The binder covers a helical surface of VspR, a transcriptional regulator from Colwellia, where leucine, isoleucine and valine side chains lie among lysines, glutamates and histidines. All structures and changes in binding described here come from computation, not experiment.

The target sequence, which may be one domain of the protein: METIKLNKTFIKIISMPNINHFSAVEIRTAYIAVTKDEKLVPAEVRRFIYEELLKLERRGWIEKVTSIKRKVTRYSKTESFNFLESNELDFVKSKIIQVPTNSIKKEFCFKVNQYKKQLIEGLGSVEECLRLRGIYPELYTVLKRKHDILKEQNHMLIGKIKILDDLINQHKET

The starting binder, a 66-residue minibinder: QRKILRRIRRYIEEYQALSEKQKKLQEQGKSSPELEKEMDELFKKLRAAAKAYLGGEEGIKKFESQ

Modelled complex:
Amino acid sequence: METIKLNKTFIKIISMPNINHFSAVEIRTAYIAVTKDEKLVPAEVRRFIYEELLKLERRGWIEKVTSIKRKVTRYSKTESFNFLESNELDFVKSKIIQVPTNSIKKEFCFKVNQYKKQLIEGLGSVEECLRLRGIYPELYTVLKRKHDILKEQNHMLIGKIKILDDLINQHKET
Amino acid sequence: QRKILRRIRRYIEEYQALSEKQKKLQEQGKSSPELEKEMDELFKKLRAAAKAYLGGEEGIKKFESQ
């Protein structure tokens, strides 16, 4: 079978040692956070990440793990991930050494700070919407719609911050 | 519901005050790890309160019981 072409940024993310048992949403969020392409289309990124994950799964480097409680497909790295990805690198028995890239973590931190600022602005906008609704009752319908949109946007920002914070911080294991 | 929004507003005001201090230090080429830690802790409280607000009545009750 031919050589598999994998996106360089995607591989840097997935190769981080603290990234395992992940969902496509988590990897998509991380990819968007570190990519500087302003022309990103969310639907195209979603398909792109799915296709990259499928390449890894087809070669047996990751496997799907489905939990009854989660209802969301998650992936785990297999033994083959460590051996096949390092074909061009020297193999070290007790250390499959990939030093986490500090630049990726710094990009996650930068993006977290941006999302935090956006969340604070969005929460302030919710408060202002409620204030204006009290002053201008004739605008109730418009301001209710804006309020609902802002709440959804704030909810999404909270999720993005959570995912990136988890990716930045290594989880305690044992 | 009104109580949690007032708490969110207080957290925002405190966070913005700390952010202003951080901005002034950055303009002087300085940093304060203590200030960064304080901002992080405050943001965790803000995020929890905001998540509770978005979770509706059930989320607010759970948050307030803590």

Each trial makes one or more replacements in the current lead, the best design so far, and is compared with it. The first lead is the starting binder, which has no reliably modelled position on the target.

How does Phe43→Lys affect the binder's recognition of the target?

Result: Predicted recognition suffers. The replacement trades an aromatic ring in the binder's second helix for a positive charge. Neither version docks convincingly, so contacts cannot explain the difference. Phe43 stays.

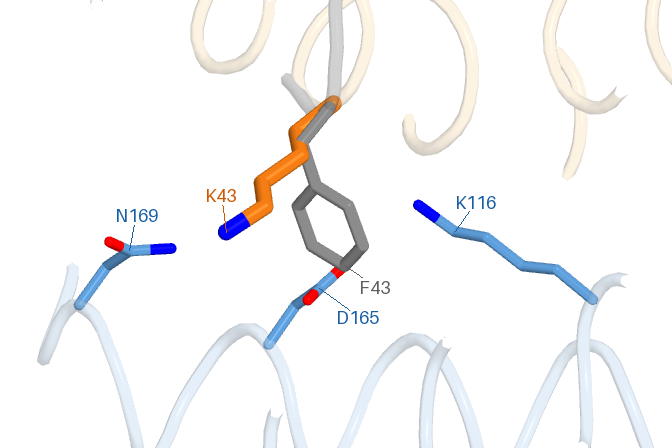
Phe43→Lys, with the old binder laid onto the new pose, showing the old side chain in gray, the new in orange, and target Lys116, Asp165 and Asn169 in blue. Throughout, dashed lines are the polar contacts of just the one model drawn; the text counts only contacts that most of the models share.

Is Leu46→Ser worth making?

Result: Probably not; binding is predicted to fall. Serine is smaller, more polar and less favorable in a helix than leucine, which could matter in the second helix. Both placements are uncertain, so this is only a guess. Leu46 stays.

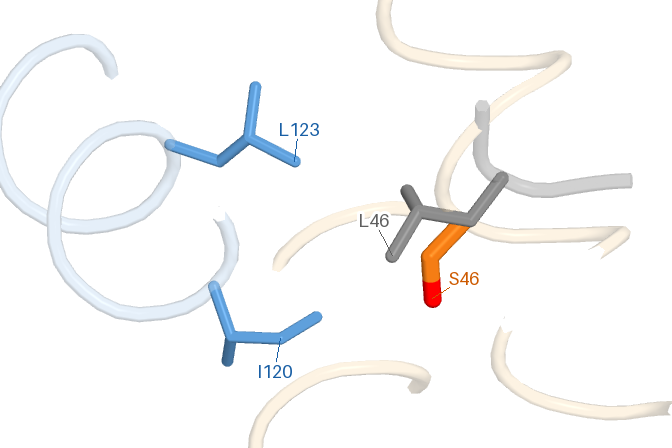
Leu46→Ser with target Ile120 and Leu123.

Is Tyr53→Leu affinity-enhancing, affinity-reducing or affinity-neutral?

Result: Affinity-reducing, by prediction. This second-helix position loses both a ring and a hydroxyl group, but again there is no trustworthy complex in which to trace the effect. Tyr53 stays.

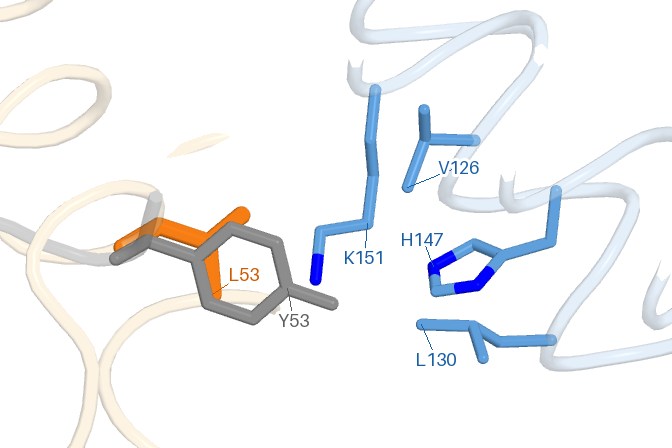
Tyr53→Leu with target Val126, Leu130, His147 and Lys151.

Would Arg47→Met hurt the binder's grip on the target?

Result: No, it is predicted to improve it. The binder now takes up a well-defined position, with Met47, in its second helix, resting against target Ile158, Ile161 and Lys162. A flexible, uncharged side chain plausibly suits the isoleucines, whereas arginine would bring a positive charge close to the lysine. This variant becomes the current lead.

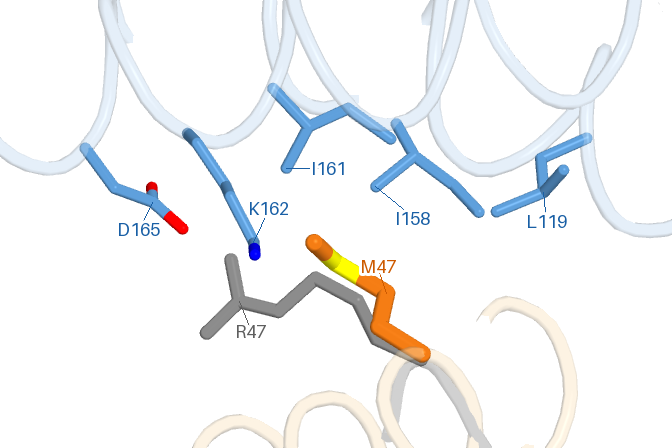
Arg47→Met with target Leu119, Ile158, Ile161, Lys162 and Asp165.

What does Tyr15→Lys + Leu54→Ile do to recognition?

Result: Recognition is predicted to suffer. In the lead, Tyr15 of the first helix lies against target Ile120, and Leu54 of the second meets target Lys151, Asn154 and His155. The variant has no dependable placement. Either a charge beside Ile120 or the altered branching at position 54 could be responsible. Neither replacement is kept.

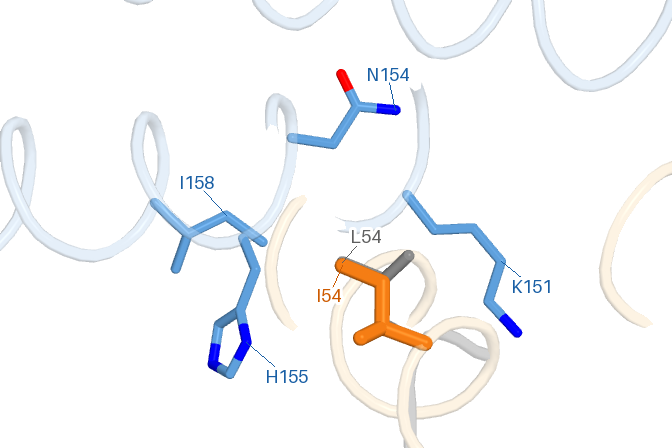
Leu54→Ile with target Lys151, Asn154, His155 and Ile158.

Is Met47→Ile worth a try?

Result: Probably not; weaker binding is expected. Methionine's contacts with target Ile158, Ile161 and Lys162 give way to an uncertain docking. Isoleucine is also hydrophobic, but it is shorter and branches near the backbone, which suggests that reach and shape matter here too. Met47 stays.

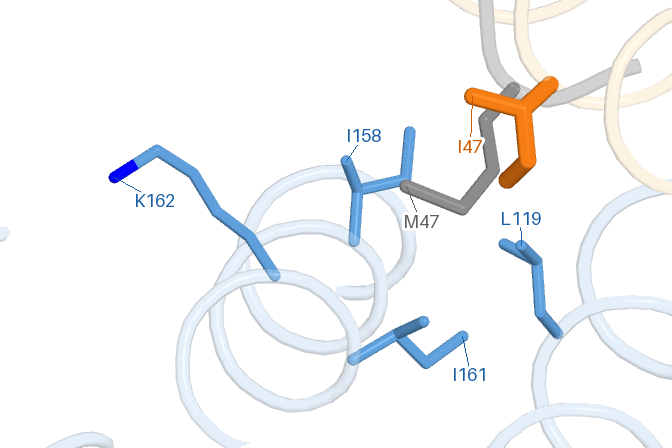
Met47→Ile with target Leu119, Ile158, Ile161 and Lys162.

How should Met47→Lys be categorised for affinity?

Result: Strongly affinity-reducing, in the prediction. The binder no longer settles on the site. Lysine is long and flexible like methionine, but would carry a positive charge toward the target's isoleucines and Lys162. The arginine originally here points to the same mismatch. Met47 stays.

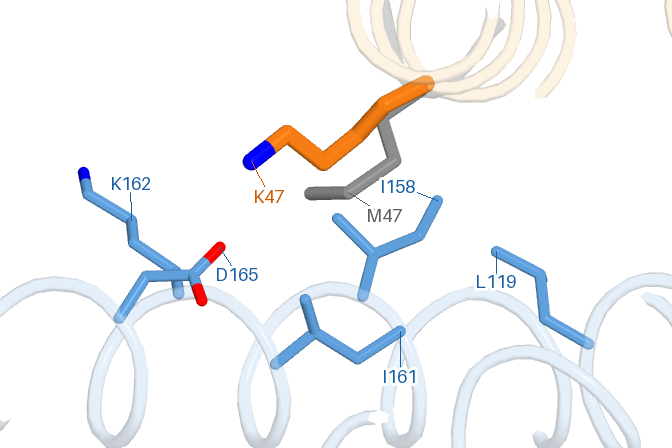
Met47→Lys with target Leu119, Ile158, Ile161, Lys162 and Asp165.

Would Phe43→Met loosen the binder's hold?

Result: Yes, it is predicted to weaken binding. In the lead, Phe43 nestles against target Lys116, Leu119 and Ile120; with methionine, the placement becomes unreliable. A broad, rigid ring probably covers this patch better than a slender chain. Phe43 stays.

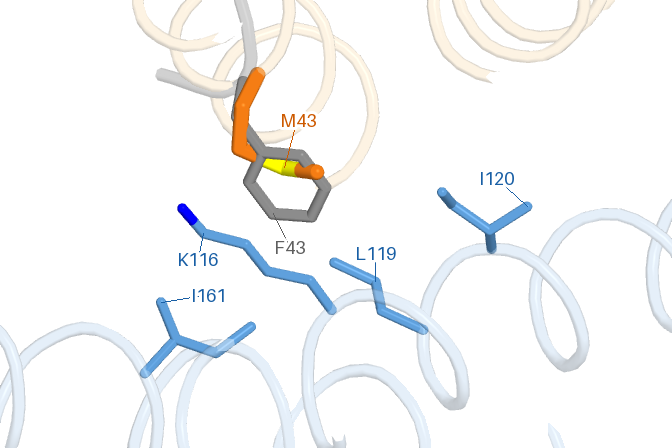
Phe43→Met with target Lys116, Leu119, Ile120 and Ile161.

How is recognition affected by Phe43→Ile + Leu46→Phe?

Result: Predicted recognition suffers badly, and no clear binding arrangement remains. Position 43 loses the ring that covers target Leu119 and Ile120, while Leu46, which only grazes target Ile120 and Leu123, gains bulk. Moving the ring along the helix apparently does not preserve the fit, though the two effects cannot be separated. The lead is unchanged.

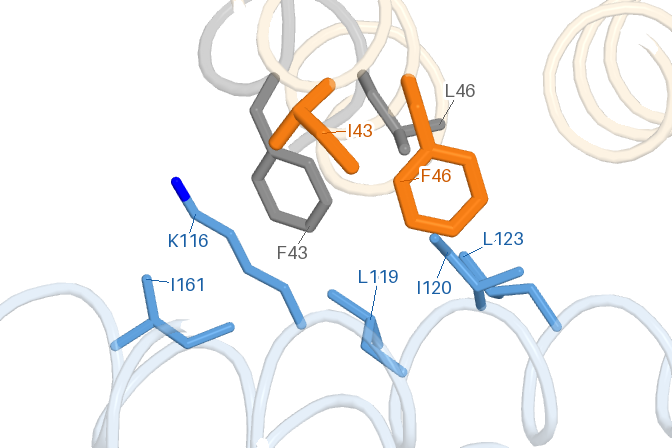
Phe43→Ile + Leu46→Phe with target Lys116, Leu119, Ile120, Leu123 and Ile161.

Would Tyr15→Asp be worthwhile?

Result: Probably not; binding is predicted to fall sharply. Tyrosine covers target Ile120, whereas the aspartate variant cannot be placed with confidence. A short, charged side chain likely makes a poor partner for that nonpolar surface. Tyr15 stays.

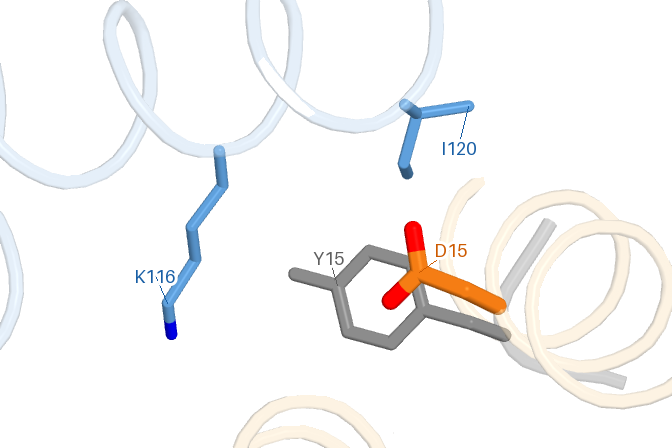
Tyr15→Asp, with the variant laid onto the earlier design's pose, beside target Lys116 and Ile120.

Does Arg9→Tyr + Ile12→Ala enhance affinity, reduce it or leave it alone?

Result: It greatly reduces predicted affinity. In the lead's first helix, Arg9 forms a salt bridge with target Glu127 and Ile12 leans on target Leu123. Tyrosine cannot supply the charge, and alanine offers little hydrophobic surface. The docking becomes doubtful, and either loss could be the cause. Both original residues stay.

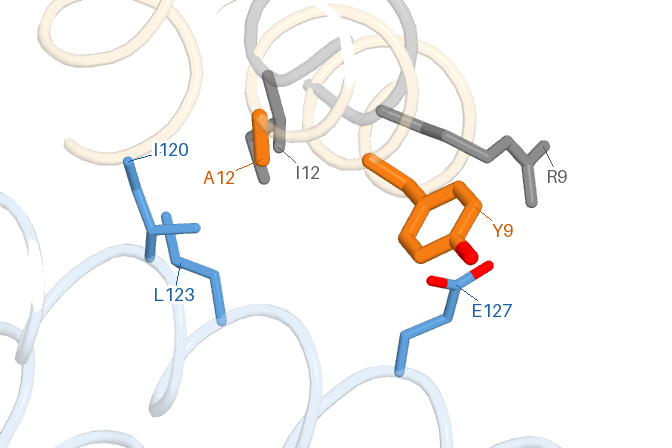
Arg9→Tyr + Ile12→Ala with target Ile120, Leu123 and Glu127.

Would Leu54→Asn hurt the binder's grip?

Result: No, a better grip is predicted. Leucine touches target Lys151, Asn154 and His155; asparagine keeps only the Lys151 contact but adds a hydrogen bond to that residue's backbone. A small amide plausibly suits this polar stretch better than a hydrocarbon. Elsewhere, binder Ile8 gains contact with target Leu123, and Met47 loses contact with target Lys162. This variant becomes the current lead.

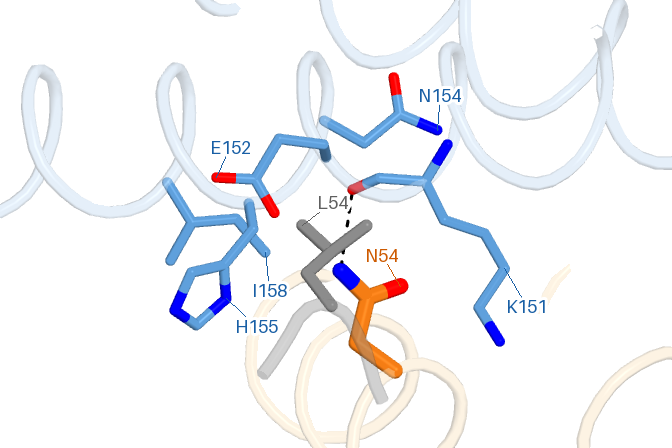
Leu54→Asn with target Lys151, Glu152, Asn154, His155 and Ile158.

What effect does Tyr15→Ile + Glu27→Lys have on recognition?

Result: Recognition suffers greatly in the prediction. Ile15 fails to maintain tyrosine's contact with target Ile120, perhaps for lack of reach. Position 27, also in the first helix, has no lasting target contact with either charge. The loss at position 15 is the likelier cause, although the charge reversal may contribute. Neither replacement is kept.

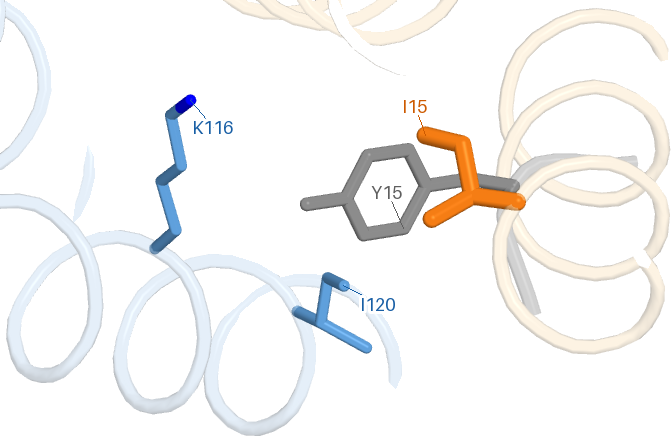
Tyr15→Ile with target Lys116 and Ile120.

Is Ser19→Glu + Leu42→Val worth making?

Result: Probably, yes. A gain in binding is predicted. Ser19, in the first helix, has no regular partner on the target, while glutamate just brushes target Lys117, whose charge may attract it. Position 42, in the second helix, makes no consistent target contact before or after. These contacts explain little, and neither replacement can be credited alone. Both enter the current lead.

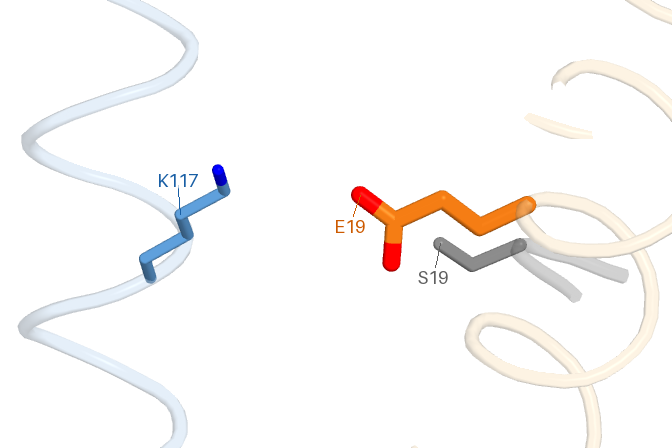
Ser19→Glu with target Lys117.

Which affinity category fits Lys51→Ser + Glu57→Pro?

Result: Affinity-neutral, as predicted binding hardly moves. Lys51, in the second helix, sits near the like charge of target Lys162. Serine removes that pairing but only skims target Ile158. Position 57, in the third helix, makes no stable target contact in either form. The lead is unchanged.

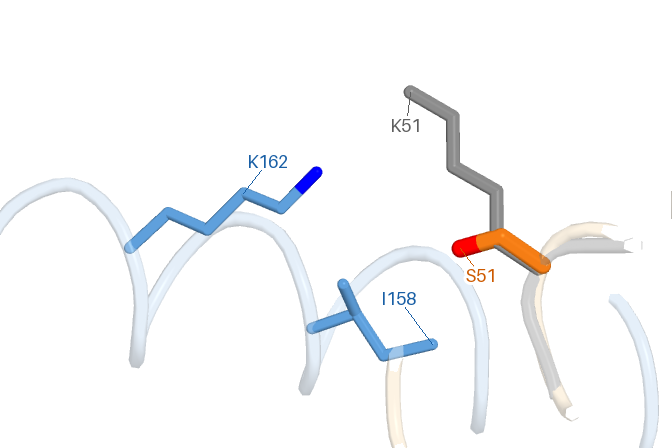
Lys51→Ser with target Ile158 and Lys162.

Would Glu41→Arg + Lys51→Ser weaken the binder's grip?

Result: No, predicted binding holds roughly steady. Ser51 again exchanges the nearby charge of target Lys162 for a faint touch on target Ile158, and position 41, in the second helix, has no persistent target contact either way. The repeated outcome suggests that the lysine pairing costs little, perhaps because both side chains can bend toward water. The lead stays as it is.

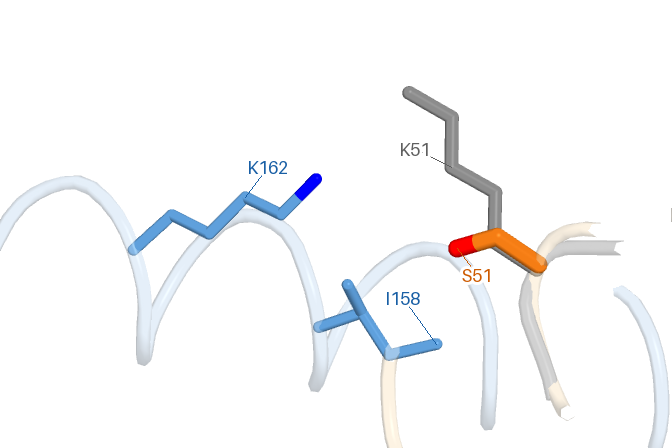
Lys51→Ser with target Ile158 and Lys162.

How does recognition respond to Arg2→Lys + Asn54→Leu?

Result: Predicted recognition suffers. Leucine regains contact with target Asn154 and His155 but gives up the hydrogen bond to the backbone of target Lys151. Position 2, in the first helix, stays positive and has no sustained target contact. Since Leu54→Asn helps on its own, undoing it is the likely cause. Neither replacement is kept.

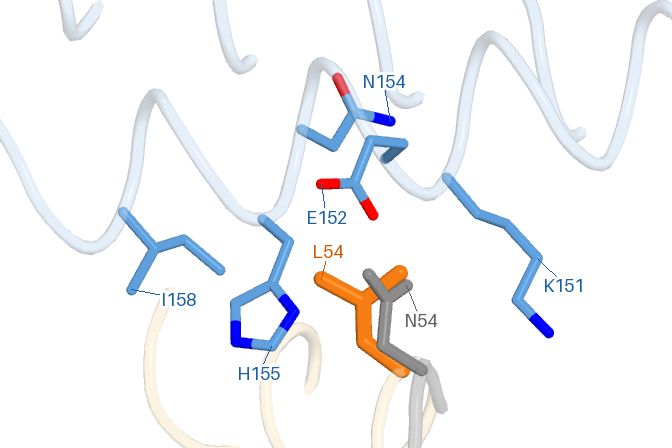
Asn54→Leu with target Lys151, Glu152, Asn154, His155 and Ile158.

Is Glu19→His worth a try?

Result: Probably not; binding is expected to drop. Histidine loses both the negative charge and glutamate's light contact with target Lys117. This supports a role for charge attraction at position 19, though the contact is too marginal to be sure. Glu19 stays.

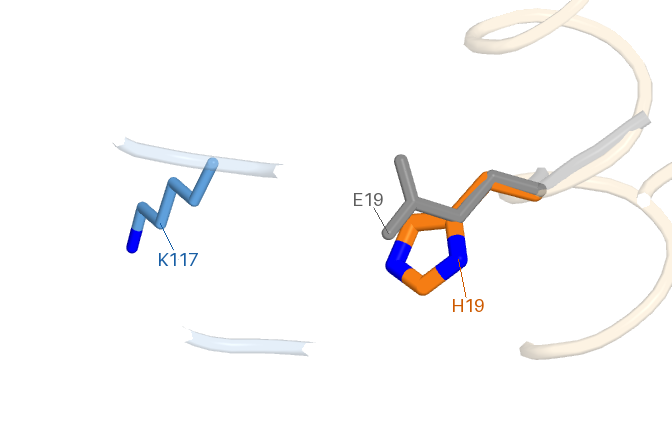
Glu19→His with target Lys117.

Is Asp40→Phe + Phe43→Arg affinity-enhancing, affinity-reducing or affinity-neutral?

Result: Heavily affinity-reducing, by prediction. In the lead's second helix, Asp40 lightly touches target Lys116, and Phe43 lies against target Lys116, Leu119, Ile120 and Ile161. The variant removes an acid near the lysine and would put a positive charge into a largely hydrophobic patch. Its placement is unreliable, and either replacement may contribute. Neither is kept.

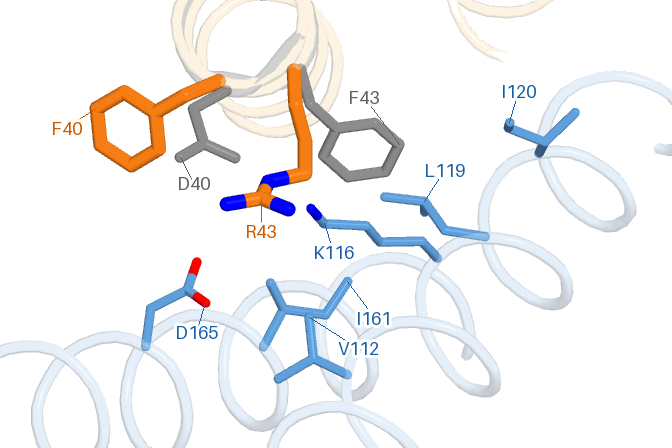
Asp40→Phe + Phe43→Arg, with the variant laid onto the earlier design's pose, beside target Val112, Lys116, Leu119, Ile120, Ile161 and Asp165.

The best design overall carries Ser19→Glu + Leu42→Val + Arg47→Met + Leu54→Asn. It is predicted to bind far better than the starting binder, and its interface is modelled with confidence.

Its sequence: QRKILRRIRRYIEEYQALEEKQKKLQEQGKSSPELEKEMDEVFKKLMAAAKAYNGGEEGIKKFESQ

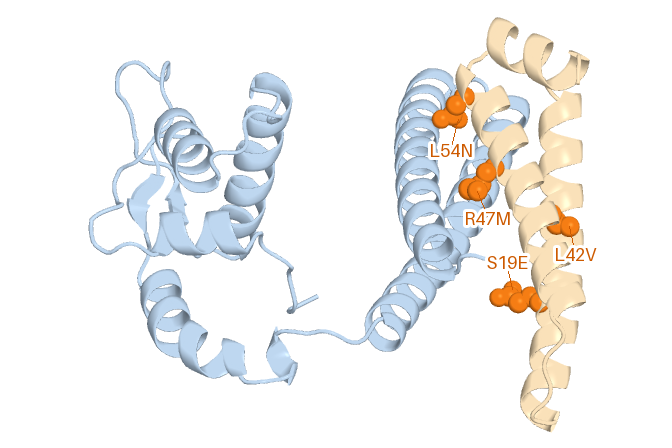
The final complex, with the target in pale blue, the binder in pale orange and the side chains that differ from the start as orange spheres.

What does this target want from a binder? The predictions favor a well-shaped hydrophobic center: a long, flexible, uncharged Met47 against target Ile158 and Ile161, the Phe43 ring over target Lys116, Leu119, Ile120 and Ile161, and the Tyr15 ring on target Ile120. Binder Ile8, Ile12, Leu46 and Ala50 gather around target Leu123, though their individual contributions are less clear.

Around that center, the predictions favor matched polar groups. Binder Asn54 hydrogen-bonds to the backbone of target Lys151, and binder Arg9 pairs with target Glu127. Binder Tyr53 lies against target Val126, His147 and Lys151 and hydrogen-bonds to the histidine. Glutamate at position 19, near target Lys117, is a more tentative preference.

The predictions argue against charged side chains at binder positions 15, 43 and 47, against assuming that any hydrophobic residue will serve there, and against leucine in place of Asn54. Removing the like charge at position 51 brings no predicted gain in the combinations tried.